Q: What surface of the target does this antibody Fv cover? The target is the UPF0150 protein jhp_0960 from Helicobacter pylori.

Target: MLINAVIEKDENGYFAFVPFLKGCVSQGKSYEEALRNIKEAIELYLGDLEADELAFLSKKNSVIAPIEIAFA

Starting Fv: VH: EVQLVQSGAEVKKPGSSVKVSCKASGYTFKRYDMSWVRQAPGQGLEWMGVILPYFDLRNYAQKFQGRVTITADESTSTAYMELSSLRSEDTAVYYCARLQFGRGGLMDYWGQGTLVTVSS VL: NFMLTQPHSVSESPGKTVTISCTRSSGSISKSYVQWYQQRPGSAPTTVIYENSKRPSGVPDRFSGSIDSSSNSASLTISGLKTEDEADYYCQSAKVSRLLVVFGGGTKLTVL

A model of the two together, with the target as the first chain:
């Protein structure tokens, strides 16, 4: 199963979250640390789910598409 | 260093409301969740609810649904818990605690507690 | 929703070992994390075990945590008991997908 995460960087390090999984967040001092931590957070989130909820998530198709805006 | 500093003790009459503040420092406020937990005299810890500032989301324990409002002001790094229609049973110490759902609900830092006494 | 059940009290002599149980009523304890908090009278709780078995910095290694999938329970074990360990102990877990926190009822540890 593939789940998309968003990773943001600021002056305090890296923050990761999963748009479709509310409360599924993590932090890290590096990109790699944040990535490891968000994977763990996802596993905890999925561990709470009922079998039908897991089945629904495993069938979702989603993509992240970068959209270029010609102006601004 | 992470610190959570709560507002001072309050004495309230039944039927009124109380609003307790929790000022956070030493971390990026928006990136962590904040939980409110109370403890009546001689009793255990009772979870009241949580705010997730990054998502502007809240969830409350069913017992407090309709009486509790948890808010946050990111510009001051301060969380608030307001409890309305106070009863004598609401006499307790109220704690804020920094929470990380991504770590299974760990509450790693706690405020000092705020005693709220409800008496006629 | 689920409950975490702890014994109301436990007691043991200095130098001995005590184990405090925390039993989860529904759902698998092995698919979540259990935290343990110590609370002394008049003070806020402090973390002694997180993520089932990890110790925060400054917590002595005589504190240990474990989970047992077959009994659906967590345990806090304190060896080499000291009188300063006399406190209330709470287990805590969460349903991350539901933004829900659950505390156990607490256990009063007496060191006699």
């Amino acid at each position: 199963m593939l789940i998309n995460a968003v990773i943001e960087k600021d002056e305090n390090g890296y923050f990761a979250f999963v748009p479709f999984l509310k409360g599924c967040v993590s932090q890290g001092k590096s990109y790699e640390e944040a990535l490891r931590n968000i994977k763990e957070a996802i596993e905890l989130y999925l561990g709470d789910l009922e079998a039908d909820e897991l089945a629904f998530l495993s069938k979702k198709n989603s993509v992240i598409a970068p959209i270029e805006i010609a102006f601004a | 260093e992470v610190q959570l500093v709560q507002s001072g003790a309050e004495v309230k009459k039944p039927g009124s409301s109380v609003k307790v503040s929790c000022k956070a420092s030493g971390y990026t406020f928006k990136r962590y969740d904040m939980s409110w937990v109370r403890q009546a005299p001689g009793q255990g810890l009772e979870w009241m609810g949580v705010i997730l500032p990054y998502f502007d989301l809240r969830n409350y324990a069913q017992k407090f649904q309709g009486r509790v409002t948890i808010t946050a002001d990111e510009s001051t790094s301060t969380a608030y818990m307001e409890l309305s229609s106070l009863r004598s049973e609401d006499t307790a110490v109220y704690y804020c605690a920094r929470l990380q759902f991504g770590r299974g609900g760990l509450m790693d830092y706690w405020g000092q507690g705020t005693l709220v006494t409800v008496s006629s | 929703n689920f409950m975490l059940t702890q014994p109301h009290s436990v007691s043991e002599s200095p130098g001995k070992t005590v184990t405090i149980s925390c039993t989860r009523s529904s759902g698998s304890i092995s698919k979540s994390y259990v935290q343990w908090y110590q609370q002394r009278p008049g003070s806020a709780p402090t973390t002694v075990i997180y993520e089932n078995s990890k110790r925060p910095s400054g917590v002595p290694d005589r504190f240990s945590g474990s989970i047992d999938s077959s009994s659906n329970s967590a345990s806090l074990t304190i060896s080499g008991l000291k009188t300063e360990d006399e406190a209330d102990y709470y287990c805590q877990s969460a349903k991350v997908s539901r933004l829900l926190v659950v505390f156990g009822g607490g256990t009063k540890l007496t060191v006699l």

A: The heavy chain covers strands and loops bearing the target's aromatic Phe15 and Phe17 and acidic Glu8 and Asp10. The light chain covers a helix bearing target Leu44, Tyr45 and Asp48. Numbering is sequential along each chain. Nothing here is assayed; all structures and binding effects are computed predictions.

Q: The first step puts histidine in place of heavy Arg31, arginine in place of light Ser32 and serine in place of light Arg98. Does it at least match the start?

A: Yes, it is predicted to surpass it, and becomes the incumbent. Heavy His31 keeps the packing against target Phe15 and the backbone hydrogen bond to Gln27. Salt bridges to target Asp10 and Glu53 disappear, while light Arg32 forms one with target Asp48. Charge may be better placed there, though no edit is isolated.

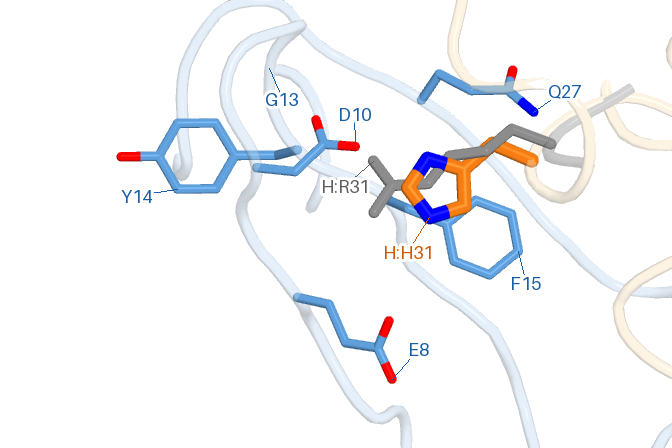
Histidine (orange) in place of heavy Arg31 (gray), with target residues including Asp10, Phe15 and Gln27 (blue). In every panel, a dashed line is a polar contact in that particular model; the text goes by what most predictions agree on, which may be fewer bonds.

Q: What follows from glycine in place of heavy His31, serine in place of light Arg32 and proline in place of light Val96?

A: Much weaker predicted engagement, so the incumbent stays. Glycine, lacking a side chain, only grazes target Phe15, and the hydrogen bond to Gln27 goes. Serine loses the bridge to target Asp48. Proline, with no amide hydrogen to donate, loses a backbone hydrogen bond to that same aspartate.

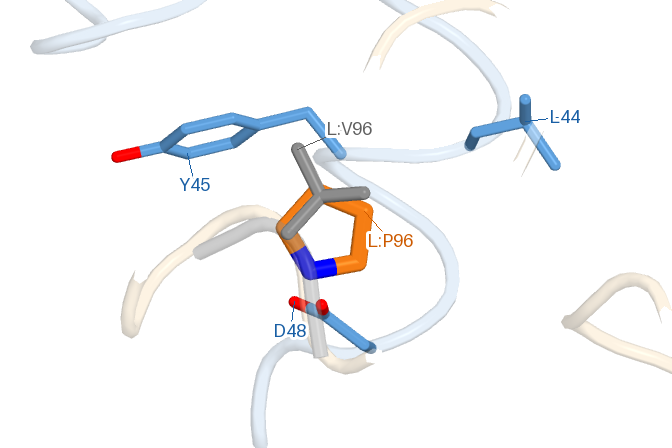
Proline in place of light Val96, with target Leu44, Tyr45 and Asp48.

Q: Would tryptophan in place of heavy His31, histidine in place of heavy Tyr54 and glutamine in place of light Lys95 change binding?

A: Essentially no change is predicted, and the incumbent stays. Tryptophan spreads across the target loop around Asp10, but heavy position 54 loses its hydrogen bond to target Glu8, so the two may cancel. Glutamine rests against target Asp48 as lysine does.

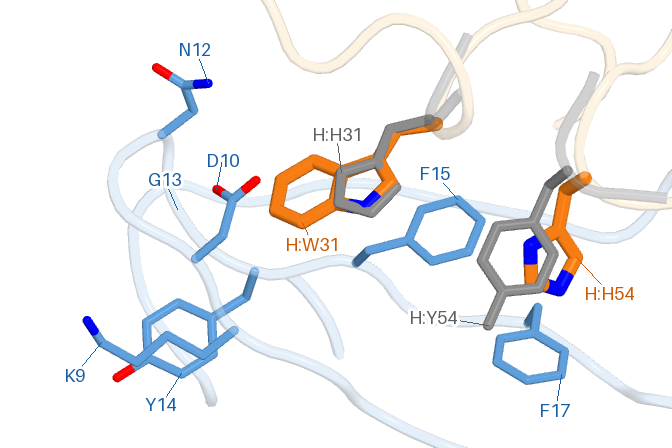
Tryptophan in place of heavy His31 and histidine in place of heavy Tyr54, with target Asp10, Phe15 and Phe17.

Q: Does threonine in place of heavy His31, with valine in place of heavy Gln100, outperform the incumbent?

A: It does in the predictions, and both edits carry forward. Threonine keeps histidine's contacts, and valine, like glutamine, only brushes target Gln27. Nearby packing shifts, but the contacts do not clearly explain the gain.

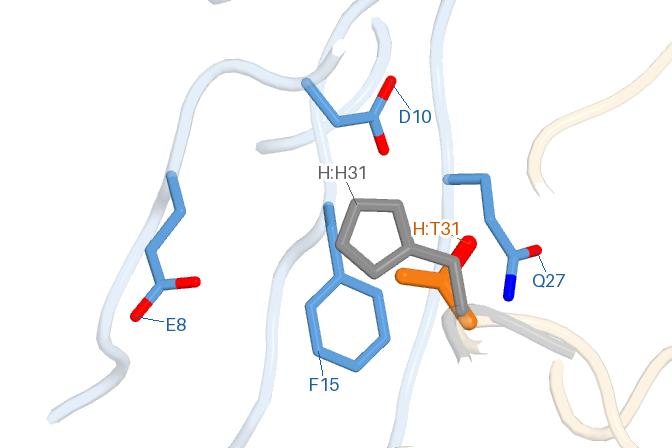
Threonine in place of heavy His31, with target Phe15 and Gln27.

Q: Do lysine in place of heavy Thr31 and serine in place of light Arg32 make the binder less effective?

A: Yes, predicted binding is weaker, and neither is kept. Lysine gains salt bridges to target Glu8 and Asp10, while serine gives up the one to Asp48. Light Ser97 also stops packing against that aspartate. Here the losses on the helix appear to outweigh the new charge pairs.

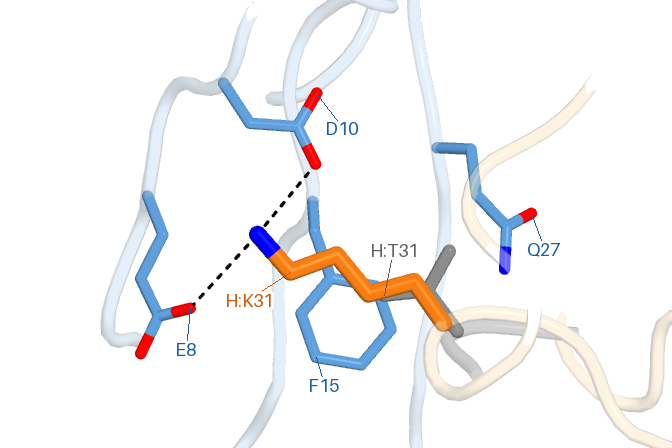
Lysine in place of heavy Thr31, with target Glu8, Asp10 and Phe15.

Q: I need at least the incumbent's binding. Does tyrosine in place of heavy Thr31, with serine in place of light Arg32, clear that bar?

A: No, it is predicted to fall slightly short and is dropped. Tyrosine hydrogen-bonds to target Glu8 and lies against Asp10 and Phe15, perhaps partly offsetting the same losses at target Asp48.

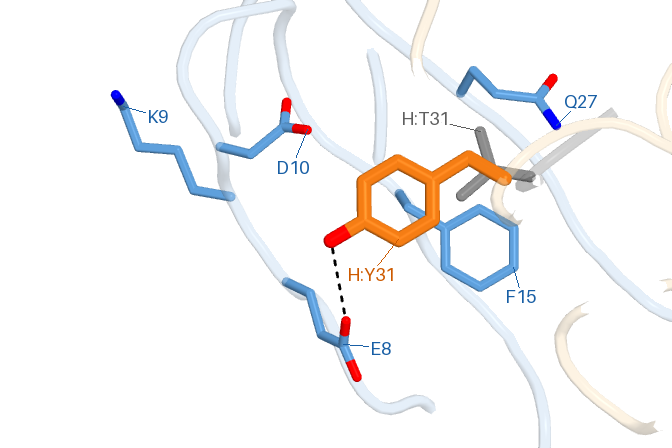
Tyrosine in place of heavy Thr31, with target Glu8, Asp10 and Phe15.

Q: What should I expect from histidine in place of heavy Thr31 and tyrosine in place of heavy Asp33?

A: Stronger predicted engagement, making this the incumbent. Aspartate scarcely reaches target Val25, whereas tyrosine covers target Gly23 and hydrogen-bonds to its backbone. Glycine leaves backbone accessible to a flat ring. Since histidine repeats threonine's contacts, tyrosine seems the likelier contributor, though it is not tested alone.

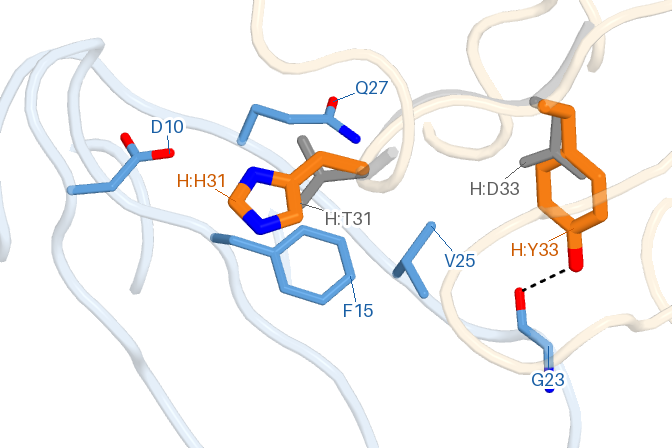
Histidine in place of heavy Thr31 and tyrosine in place of heavy Asp33, with target Phe15, Gly23 and Val25.

Q: Would binding differ with asparagine in place of heavy Thr28 and histidine in place of light Arg32?

A: Not appreciably, as modelled, so the incumbent stands. Asparagine keeps the hydrogen bond to target Asp10 but loses that to Asn12. Histidine replaces the bridge to target Asp48 with a hydrogen bond, which may suffice.

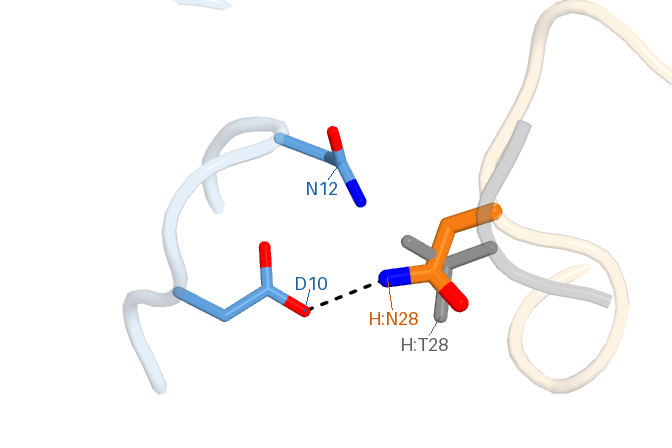
Asparagine in place of heavy Thr28, with target Asp10 and Asn12.

Q: Take lysine in place of heavy His31, proline in place of heavy Leu106 and serine in place of light Arg32. Is it fair to say this beats the incumbent?

A: No, predicted binding is on par, and the incumbent remains. Lysine again bridges to target Glu8 and Asp10, and serine again loses Asp48. Heavy position 106 has no lasting contact either way, but heavy Arg103 gains target Asn37 and Glu40 as heavy Phe101 loses packing. Losing light Arg32 can apparently be offset.

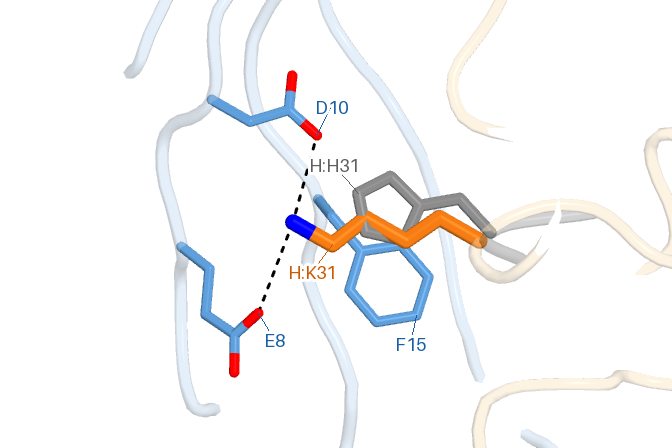
Lysine in place of heavy His31, with target Glu8, Asp10 and Phe15.

Q: Do tyrosine in place of heavy Phe55 and arginine in place of light Val96 make binding less effective?

A: Yes, by prediction, and both are dropped. The new tyrosine leans on target Lys22 instead of Phe17, which also loses heavy Tyr54. Arginine bridges to target Glu53, but target Leu44 loses its packing with light positions 96 and 33. A salt bridge seems poor compensation for uncovering hydrophobic surface.

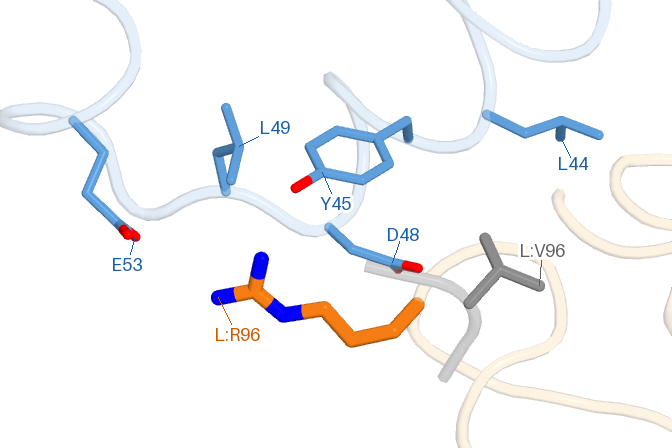
Arginine in place of light Val96, with target Leu44, Asp48 and Glu53.

Q: Is phenylalanine in place of both heavy His31 and heavy Tyr33 at least as good as the incumbent?

A: Yes, it is predicted to match it, without replacing it. Heavy Phe31 still covers target Phe15. Heavy Phe33 loses the hydrogen bond but lies over target Gly23 and Val25, suggesting that the ring matters more than the hydroxyl.

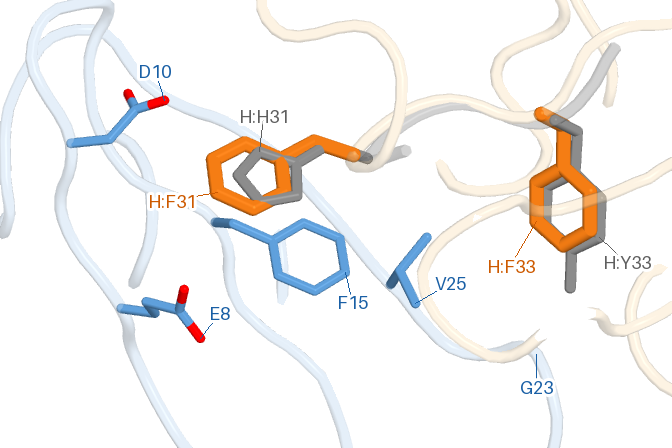
Phenylalanine in place of heavy His31 and Tyr33, with target Phe15, Gly23 and Val25.

Q: What is the consequence of isoleucine in place of heavy Gly104 and tyrosine in place of light Arg32?

A: No change in engagement is expected, and the incumbent stays. Tyrosine trades the bridge to target Asp48 for packing. Glycine only skims target Leu44, and isoleucine finds no stable partner. Heavy Arg103 again gains target Glu40 while heavy Phe101 loses contacts, possibly an even exchange.

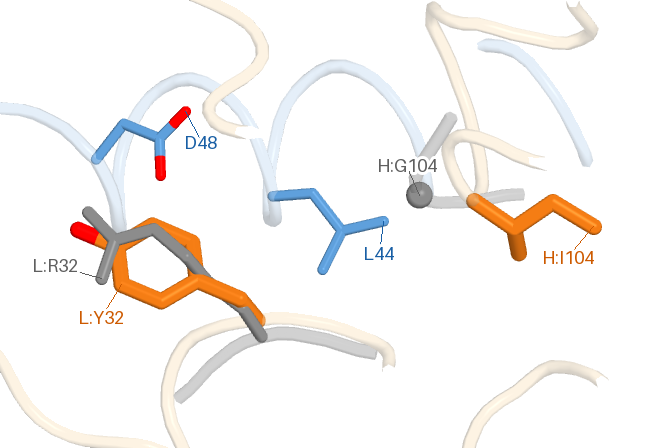
Tyrosine in place of light Arg32 and isoleucine in place of heavy Gly104, with target Leu44 and Asp48.

Q: Would leucine in place of light Tyr33 and phenylalanine in place of light Ser97 alter binding?

A: Yes, modelled binding is slightly weaker, so neither carries forward. Leucine still meets target Leu44. Phenylalanine reaches target Leu49 and Glu53 but lacks serine's hydroxyl for bonding to Asp48, which also loses light Lys95. The added bulk may not repay those losses.

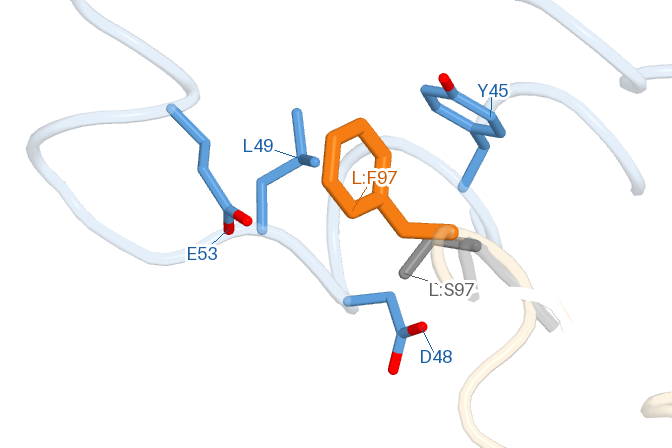
Phenylalanine in place of light Ser97, with target Tyr45, Asp48, Leu49 and Glu53.

Q: Does leucine in place of heavy His31, with asparagine in place of heavy Tyr33, outperform the incumbent?

A: No, it is predicted to underperform by a wide margin and is dropped. Leucine preserves histidine's contacts, but asparagine loses both packing and hydrogen bonding at target Gly23. Heavy Tyr54 also leaves target Phe17. The missing ring is a plausible main cause.

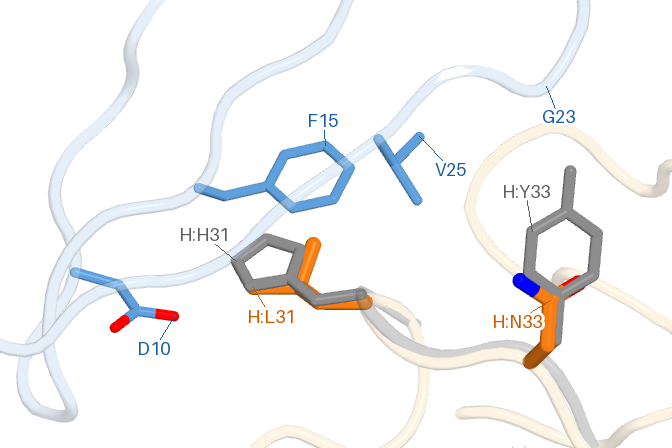
Leucine in place of heavy His31 and asparagine in place of heavy Tyr33, with target Phe15, Gly23 and Val25.

Q: Which design is best overall?

A: The one from the seventh step, predicted to bind far better than the start, with a confidently modelled interface. Its changed residues are heavy His31, Tyr33 and Val100, and light Arg32 and Ser98.

Final Fv: VH: EVQLVQSGAEVKKPGSSVKVSCKASGYTFKHYYMSWVRQAPGQGLEWMGVILPYFDLRNYAQKFQGRVTITADESTSTAYMELSSLRSEDTAVYYCARLVFGRGGLMDYWGQGTLVTVSS VL: NFMLTQPHSVSESPGKTVTISCTRSSGSISKRYVQWYQQRPGSAPTTVIYENSKRPSGVPDRFSGSIDSSSNSASLTISGLKTEDEADYYCQSAKVSSLLVVFGGGTKLTVL

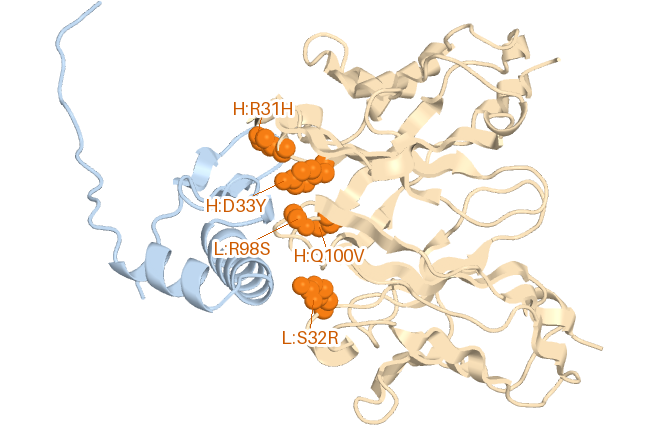
The final complex, with the target pale blue, the binder pale orange and side chains that differ from the start as orange spheres.

Q: What does this target want from a binder?

A: On the heavy chain, the predictions favor an aromatic ring at position 33 over target Gly23, and heavy Tyr54 and Phe55 against the target's Phe15 and Phe17 patch. Heavy position 31 appears to accept varied side chains that reach target Phe15. Extra salt bridges there bring no evident gain.

On the light chain, they favor surrounding target Asp48: arginine at position 32, with histidine or tyrosine apparently tolerated, a backbone hydrogen bond from 96, and a small hydroxyl side chain at 97. Light Tyr33 and Val96 supply hydrophobic cover for target Leu44.

Because the edits come in groups, these preferences are inferences. The predictions lean against glycine at heavy 31, small polar residues at heavy 33, tyrosine at heavy 55, proline or arginine at light 96, and giving up contacts with target Asp48 without compensation.